Client: A tryptophan sits in the mostly helical site on my target, thiol reductase thioredoxin from Bacteroidota. What suits a binder there?

The target: MKKAAAILLILIIGCTNNLNQEAYSDNREETILLGPINWDGLTSSSYAEWFNPNYLNYQVDSVSLEAVSGNISDIKIIMFMGTWCEDSQLQVPQFYRILDHMKFDLSNMNSFALDRLESRKLVSPQKVEEEYNITHVPTMIFFREGKEIGRITEFPERTLEKDMASIIGG

My starting minibinder: SGSELYLKIQRIAEEFVEIYEDYHEEHPDMDYLDQEPDLYELFKERFPDLENPEDYFDLVFRILGSELRKQ

Modelled complex:
């Protein structure tokens, strides 16, 4: 019972003024985003260098999304990524492109940027990744009525669109 | 290449800021999202040879919206 209240509190806190904070990763010797993030952060500074072209270049498979496009208003998403991660740098912009195609309300998505230690442990100050057993980035988790209905971990099984349609429609 | 496309997007975004500033001077009280149809027509006039102008516009319009919210 208190775990449900703690989860709700974490989601509320994730919408506060701590968005898009940069941190220096000593291990990587570079600045990264760490903790809660959104579009504004990902299209700013050096992150735009991979985000903007990967977003623009992606051609959405609208056919795969037809069955679910009109029925996403009850979906919530939690996304984990690393701004240092090549898979995240490719797939996260593509994911935003797909969500925009579907007219998804981005206020229903909470996104978190993680660092990876030399041990390969994924970390953030808020430790939300521990609650969801995040082992790889990117990871997109889909919820309906407060329950996880599926996730895409690291790579889709088929394509982002087909995996999303299966999760949302299934 | 991704670097070439990034620089092209940057140049287009800079030109779009100029389009917005001229439009805003004539419509200082209009909400940004309401400006979208007119700004898109002006964008197409500024970039008549651009392939897929709606894709570039959607991106730069949203990026500028983000920048305006920071002010």
């Amino acid at each position: 019972m208190k775990k449900a209240a703690a989860i709700l509190l974490i989601l509320i806190i994730g919408c506060t003024n701590n968005l898009n904070q940069e941190a220096y990763s000593d291990n990587r010797e570079e600045t990264i985003l760490l903790g809660p993030i959104n579009w504004d952060g990902l299209t700013s500074s050096s992150y735009a260098e991979w985000f903007n072209p990967n977003y623009l270049n992606y051609q959405v498979d609208s056919v795969s999304l037809e069955a679910v496009s009109g029925n996403i208003s009850d979906i919530k998403i939690i996304m984990f990524m690393g701004t240092w991660c090549e898979d995240s740098q490719l797939q996260v912009p593509q994911f935003y492109r797909i969500l925009d195609h579907m007219k998804f309300d981005l206020s229903n998505m909470n996104s978190f940027a993680l660092d990876r230690l030399e041990s390969r442990k994924l970390v953030s100050p808020q430790k939300v990744e521990e609650e969801y057993n995040i082992t790889h980035v990117p990871t997109m988790i889909f919820f309906r009525e407060g329950k996880e209905i599926g996730r895409i971990t690291e790579f889709p099984e088929r394509t982002l669109e087909k995996d999303m349609a299966s999760i949302i429609g299934g | 290449s991704g670097s070439e496309l990034y620089l092209k997007i940057q140049r287009i975004a800079e030109e779009f800021v100029e389009i917005y500033e001229d439009y805003h001077e004539e419509h200082p009280d209009m909400d940004y999202l309401d400006q979208e149809p007119d700004l898109y027509e002006l964008f197409k006039e500024r970039f008549p040879d651009l392939e897929n102008p709606e894709d570039y516009f959607d991106l730069v319009f949203r990026i500028l919206g983000s920048e305006l919210r920071k002010q």

Consultant: That is the target's Trp39, which the binder meets with helix 3, while helix 1 lies against the target's Pro53 and its neighbours. Every structure and outcome here is a computed prediction about the interface, not a measurement. Each candidate is compared with the parent, the best design so far.

Client: What happens with Arg62 to Tyr and Ile63 to Thr, both in binder helix 3?

Consultant: The candidate underperforms badly in silico, with no reliable binding mode. In the parent, Arg62 lies against the target's Trp39 and forms a salt bridge with its Asp100, while Ile63 only grazes the site. Tyrosine lacks the charge for that bridge, though either replacement could contribute.

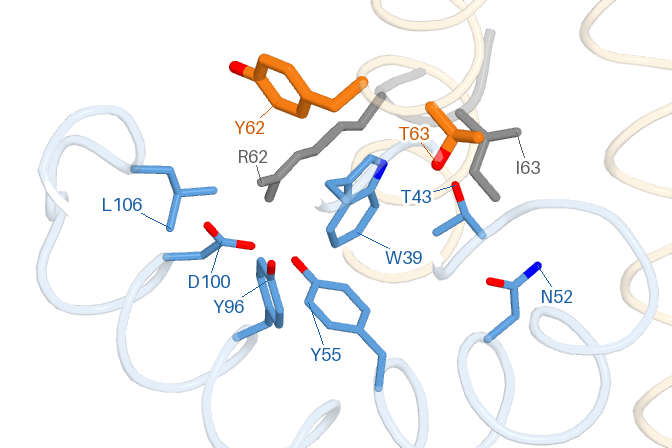
Arg62 to Tyr and Ile63 to Thr near target Trp39, Thr43 and Asp100, with old side chains gray, new ones orange and target residues blue. Each close-up shows one of several predicted models, with close polar atoms joined by dashes; some don't hold up in repeat predictions, and the text doesn't count them.

Client: And Arg62 to His alone?

Consultant: It also underperforms by a wide margin, and cannot be placed with confidence. Histidine is shorter and mostly neutral, so it probably cannot both cover Trp39 and pair with Asp100.

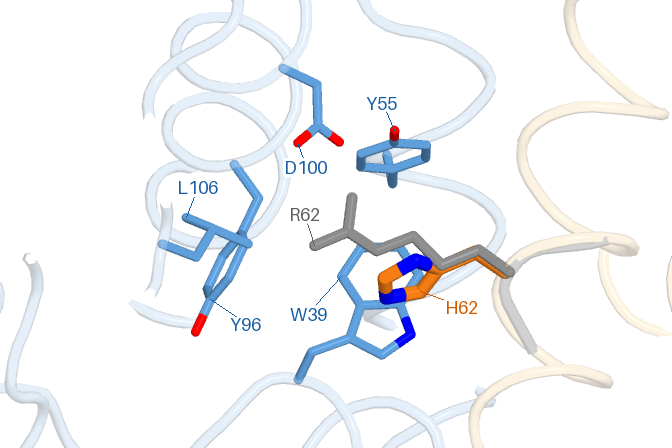
Arg62 to His, with target Trp39 and Asp100.

Client: How about Gly2 to Leu, in helix 1?

Consultant: This outperforms the parent in silico and takes its place. Glycine scarcely reaches the target's Pro53, whereas leucine rests against both Pro53 and Trp50. Covering those nonpolar rings likely explains the gain.

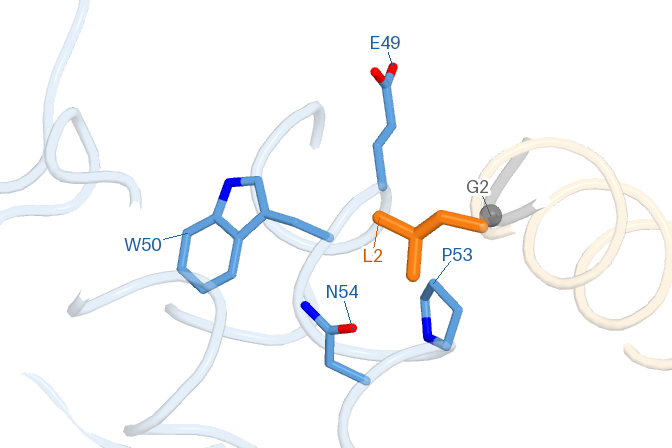
Gly2 to Leu, beside target Trp50 and Pro53.

Client: What about Gln35 to Met in helix 2, with Leu59 to Phe in helix 3?

Consultant: The pair outperforms the parent, and both carry forward. Binder position 35 has no lasting target contact either way. Phe59 meets the same target residues as leucine: Trp39, Asn52, Tyr55 and Leu56. Meanwhile the binder's Ile63 settles against Trp39, and its Leu5 loses Leu56. A larger ring may fill this aromatic patch better, but its effect is not isolated.

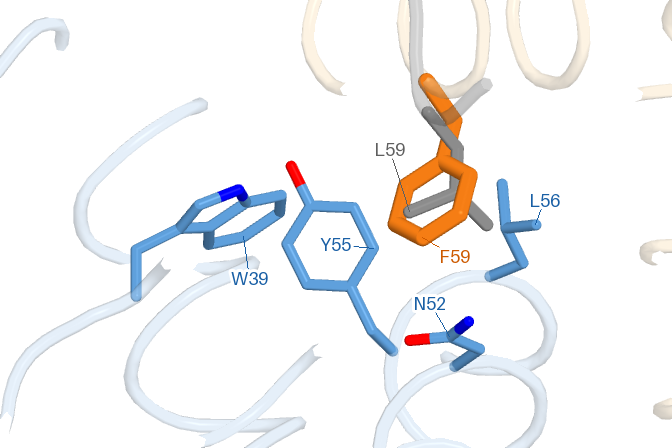
Leu59 to Phe, among target Trp39, Asn52, Tyr55 and Leu56.

Client: How does Leu2 to Trp fare?

Consultant: It underperforms, so leucine stays. Tryptophan gives up the packing on Trp50 and Pro53 and merely brushes the target's Glu49. Its broad ring seems not to fit where leucine does.

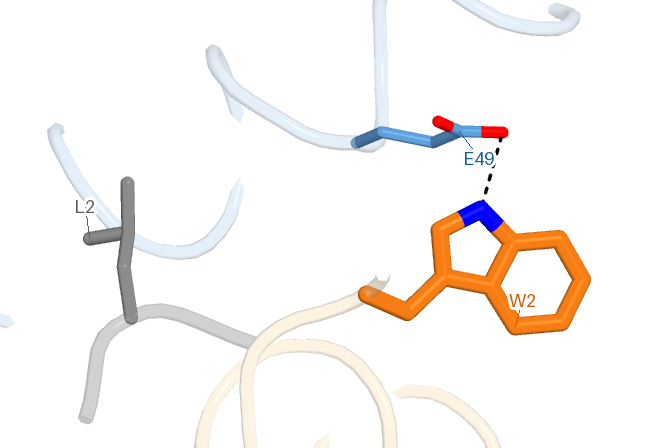
Leu2 to Trp, with target Glu49.

Client: And Tyr6 to His, also in helix 1?

Consultant: That candidate heavily underperforms in silico. Tyrosine spans the target's Ala48, Glu49 and Pro53, and histidine keeps Ala48 and Glu49 but loses Pro53. A smaller, more polar ring is probably a poorer partner for proline.

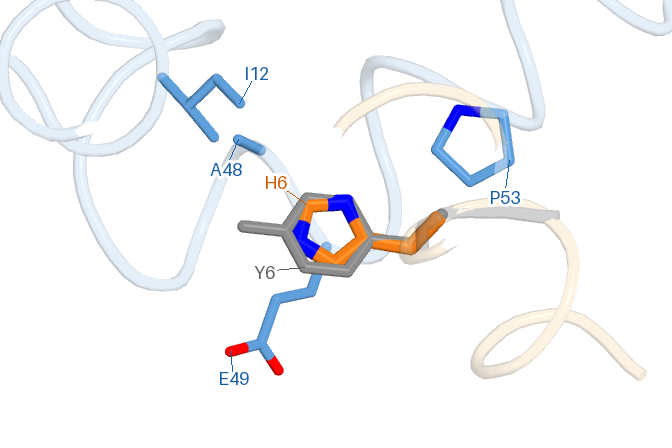
Tyr6 to His, near target Ala48, Glu49 and Pro53.

Client: Suppose Tyr6 to Gln comes with Tyr56 to Ser, in helix 3?

Consultant: Together they underperform severely, leaving no trustworthy model of the complex. The binder loses the ring over Pro53 and the ring against the target's Leu56. Polar substitutes presumably cover those surfaces poorly, though I cannot apportion the loss.

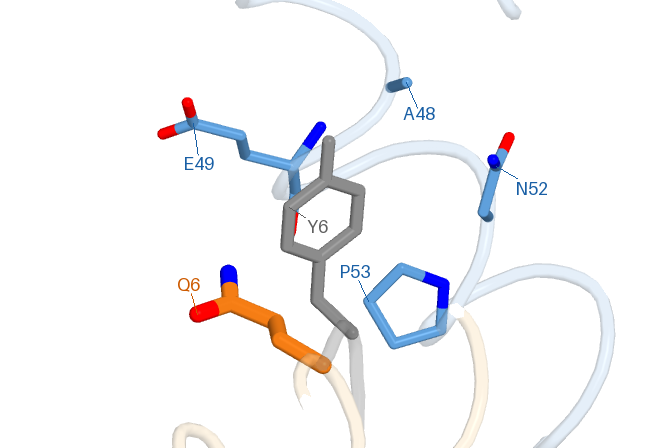
Tyr6 to Gln, with target Ala48, Glu49 and Pro53.

Client: What of Leu5 to Tyr in helix 1, plus Phe59 to Ser?

Consultant: This underperforms the parent by far, and its placement is uncertain. Leu5 in the parent touches the target's Pro53 and Asn57, where tyrosine adds bulk. Serine probably leaves a gap beside Trp39 and Tyr55. Either change might be responsible.

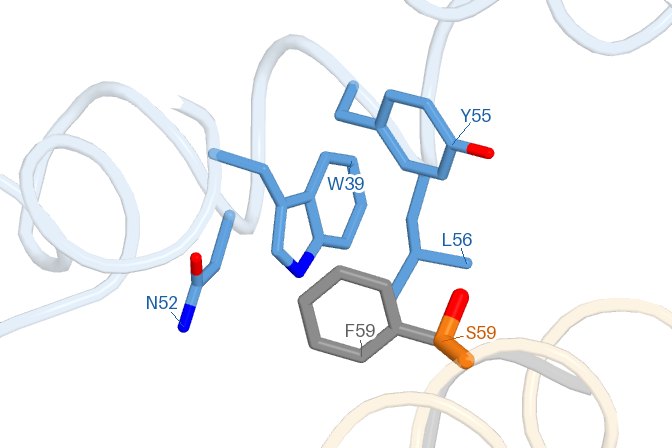
Phe59 to Ser, among target Trp39, Asn52, Tyr55 and Leu56.

Client: And Arg62 to Tyr with Ser66 to Tyr, further along helix 3?

Consultant: The candidate underperforms sharply, with no dependable arrangement on the target. Besides removing the charge facing Asp100, it replaces a small serine that hydrogen-bonds to the target's Asp40. Since position 62 is sensitive by itself, this says little about position 66.

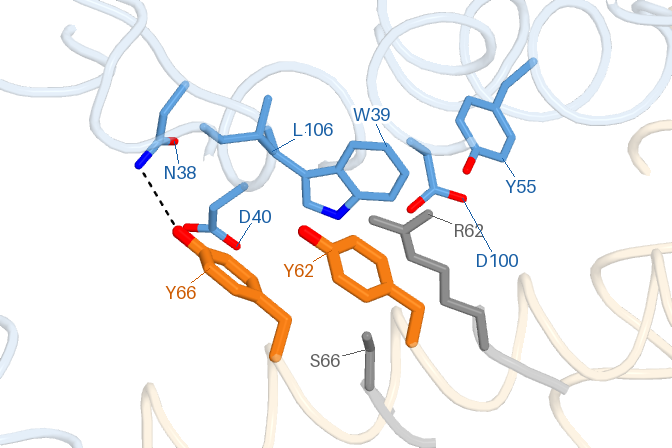
Arg62 to Tyr and Ser66 to Tyr, near target Trp39, Asp40 and Asp100.

Client: What does Leu5 to Trp do by itself?

Consultant: It greatly underperforms in silico, and no convincing complex emerges. The spot leucine occupies beside Pro53 and Asn57 may have too little room for tryptophan.

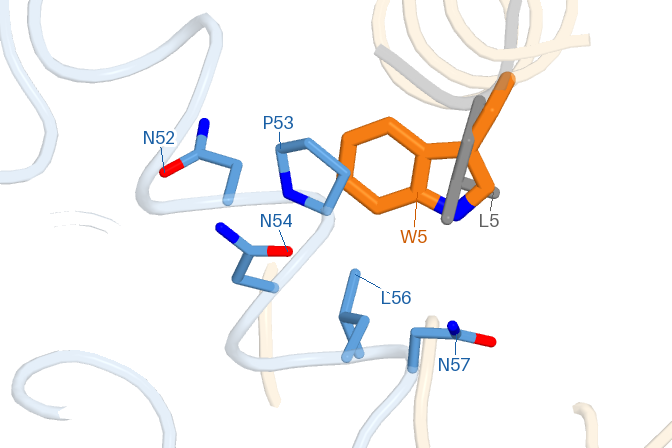
Leu5 to Trp, beside target Pro53 and Asn57.

Client: How about Leu2 to Ile with Arg62 to Leu?

Consultant: They underperform markedly, and the binder's position cannot be pinned down. Isoleucine branches nearer the backbone, which could alter the fit against Trp50 and Pro53. Leucine at 62 offers Trp39 a nonpolar surface but gives Asp100 no charge. The effects cannot be separated.

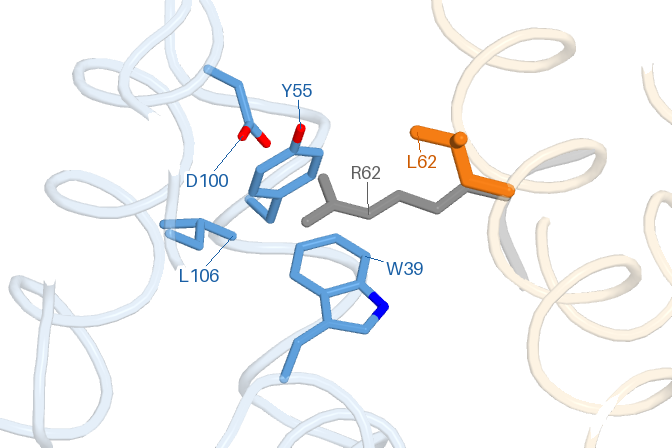
Arg62 to Leu, with target Trp39 and Asp100.

Client: And Ile9 to Thr in helix 1, with Arg62 to Tyr?

Consultant: This combination underperforms by a long way, without a credible binding mode. The parent's Ile9 nestles against the target's Asn52, Pro53 and Leu56, and threonine is smaller and more polar. However, losing Arg62 could suffice to explain the result.

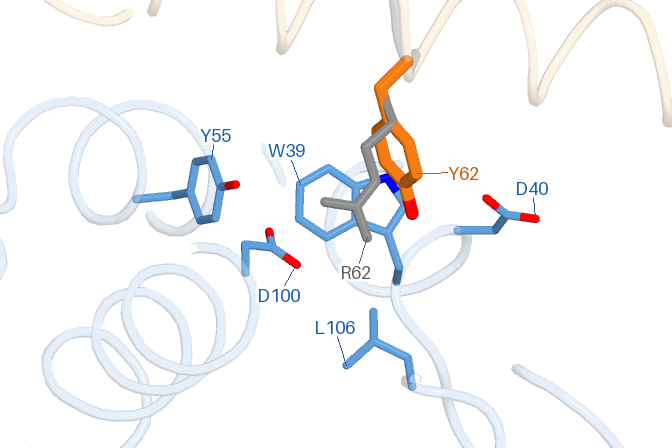
Arg62 to Tyr, near target Trp39, Asp40 and Asp100.

Client: What about Tyr6 to Phe?

Consultant: It performs about level with the parent, which keeps tyrosine. Phenylalanine preserves the contacts with Ala48, Glu49 and Pro53. Set beside the histidine result, this suggests that the six-membered ring matters and the hydroxyl adds little.

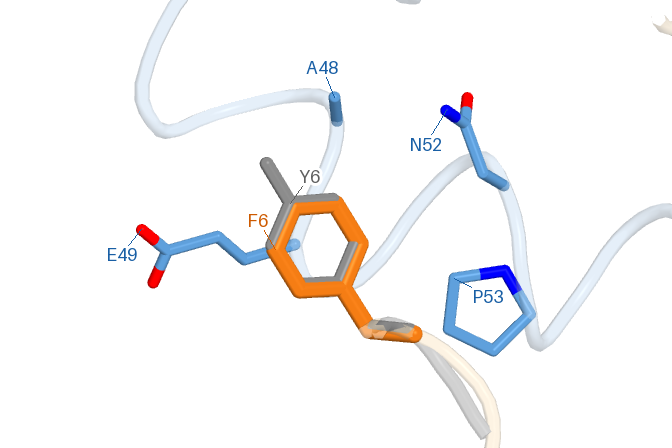
Tyr6 to Phe, with target Ala48, Glu49 and Pro53.

Client: And Leu5 to Glu with His24 to Lys, both in helix 1?

Consultant: This candidate outperforms in silico and becomes the parent. Glu5 only skims Pro53 and Asn57, where leucine packs, and binder position 24 makes no persistent target contact before or after. The contacts do not explain the gain, and neither replacement can be credited alone.

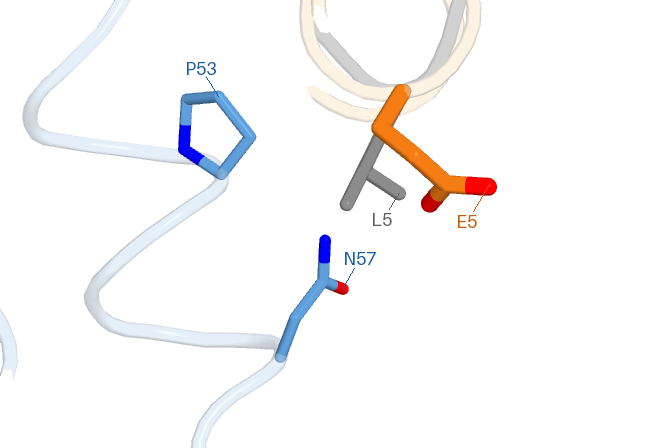
Leu5 to Glu, beside target Pro53 and Asn57.

Client: What happens with Leu2 to Asn and Arg62 to Asn?

Consultant: The pair underperforms substantially and is not kept. Asn2 retains Pro53 but loses Trp50, and Asn62 holds neither Trp39 nor Asp100. The binder's Glu5 now rests on Pro53, while its Tyr6 slips off it. Short, neutral asparagine seems to supply neither leucine's nonpolar surface nor arginine's reach and charge.

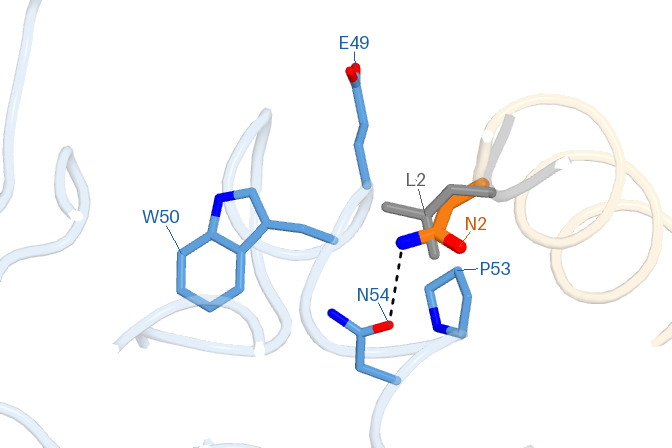
Leu2 to Asn, near target Trp50 and Pro53.

Client: Which design comes out best overall?

Consultant: The one combining Gly2 to Leu, Leu5 to Glu, His24 to Lys, Gln35 to Met and Leu59 to Phe. It far outperforms the start in silico, and its interface is predicted with confidence.

Its sequence: SLSEEYLKIQRIAEEFVEIYEDYKEEHPDMDYLDMEPDLYELFKERFPDLENPEDYFDFVFRILGSELRKQ

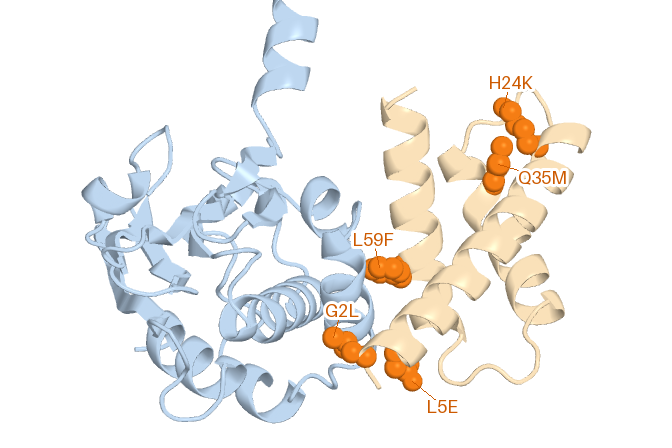
The final complex, with the target pale blue, the binder pale orange and side chains that differ from the start as orange spheres.

Client: So what does this target want from a binder?

Consultant: On binder helix 1, the predictions favor nonpolar cover around the target's Pro53: leucine at 2, reaching Trp50, and tyrosine or phenylalanine at 6. On helix 3, they favor long, positive Arg62 bridging Trp39 and Asp100, and a large hydrophobic residue at 59, with phenylalanine supported only as part of a pair.

The modelled interface also uses the binder's Ile9 and Tyr56 against target Leu56, Ile63 against Trp39 and Thr43, Asp55 paired with Arg97, and Ser66 bonded to Asp40, though none is varied alone. Position 5 apparently need not be hydrophobic. The predictions argue against tryptophan at 2 or 5, histidine at 6, and giving up Arg62, as every candidate lacking it underperforms badly.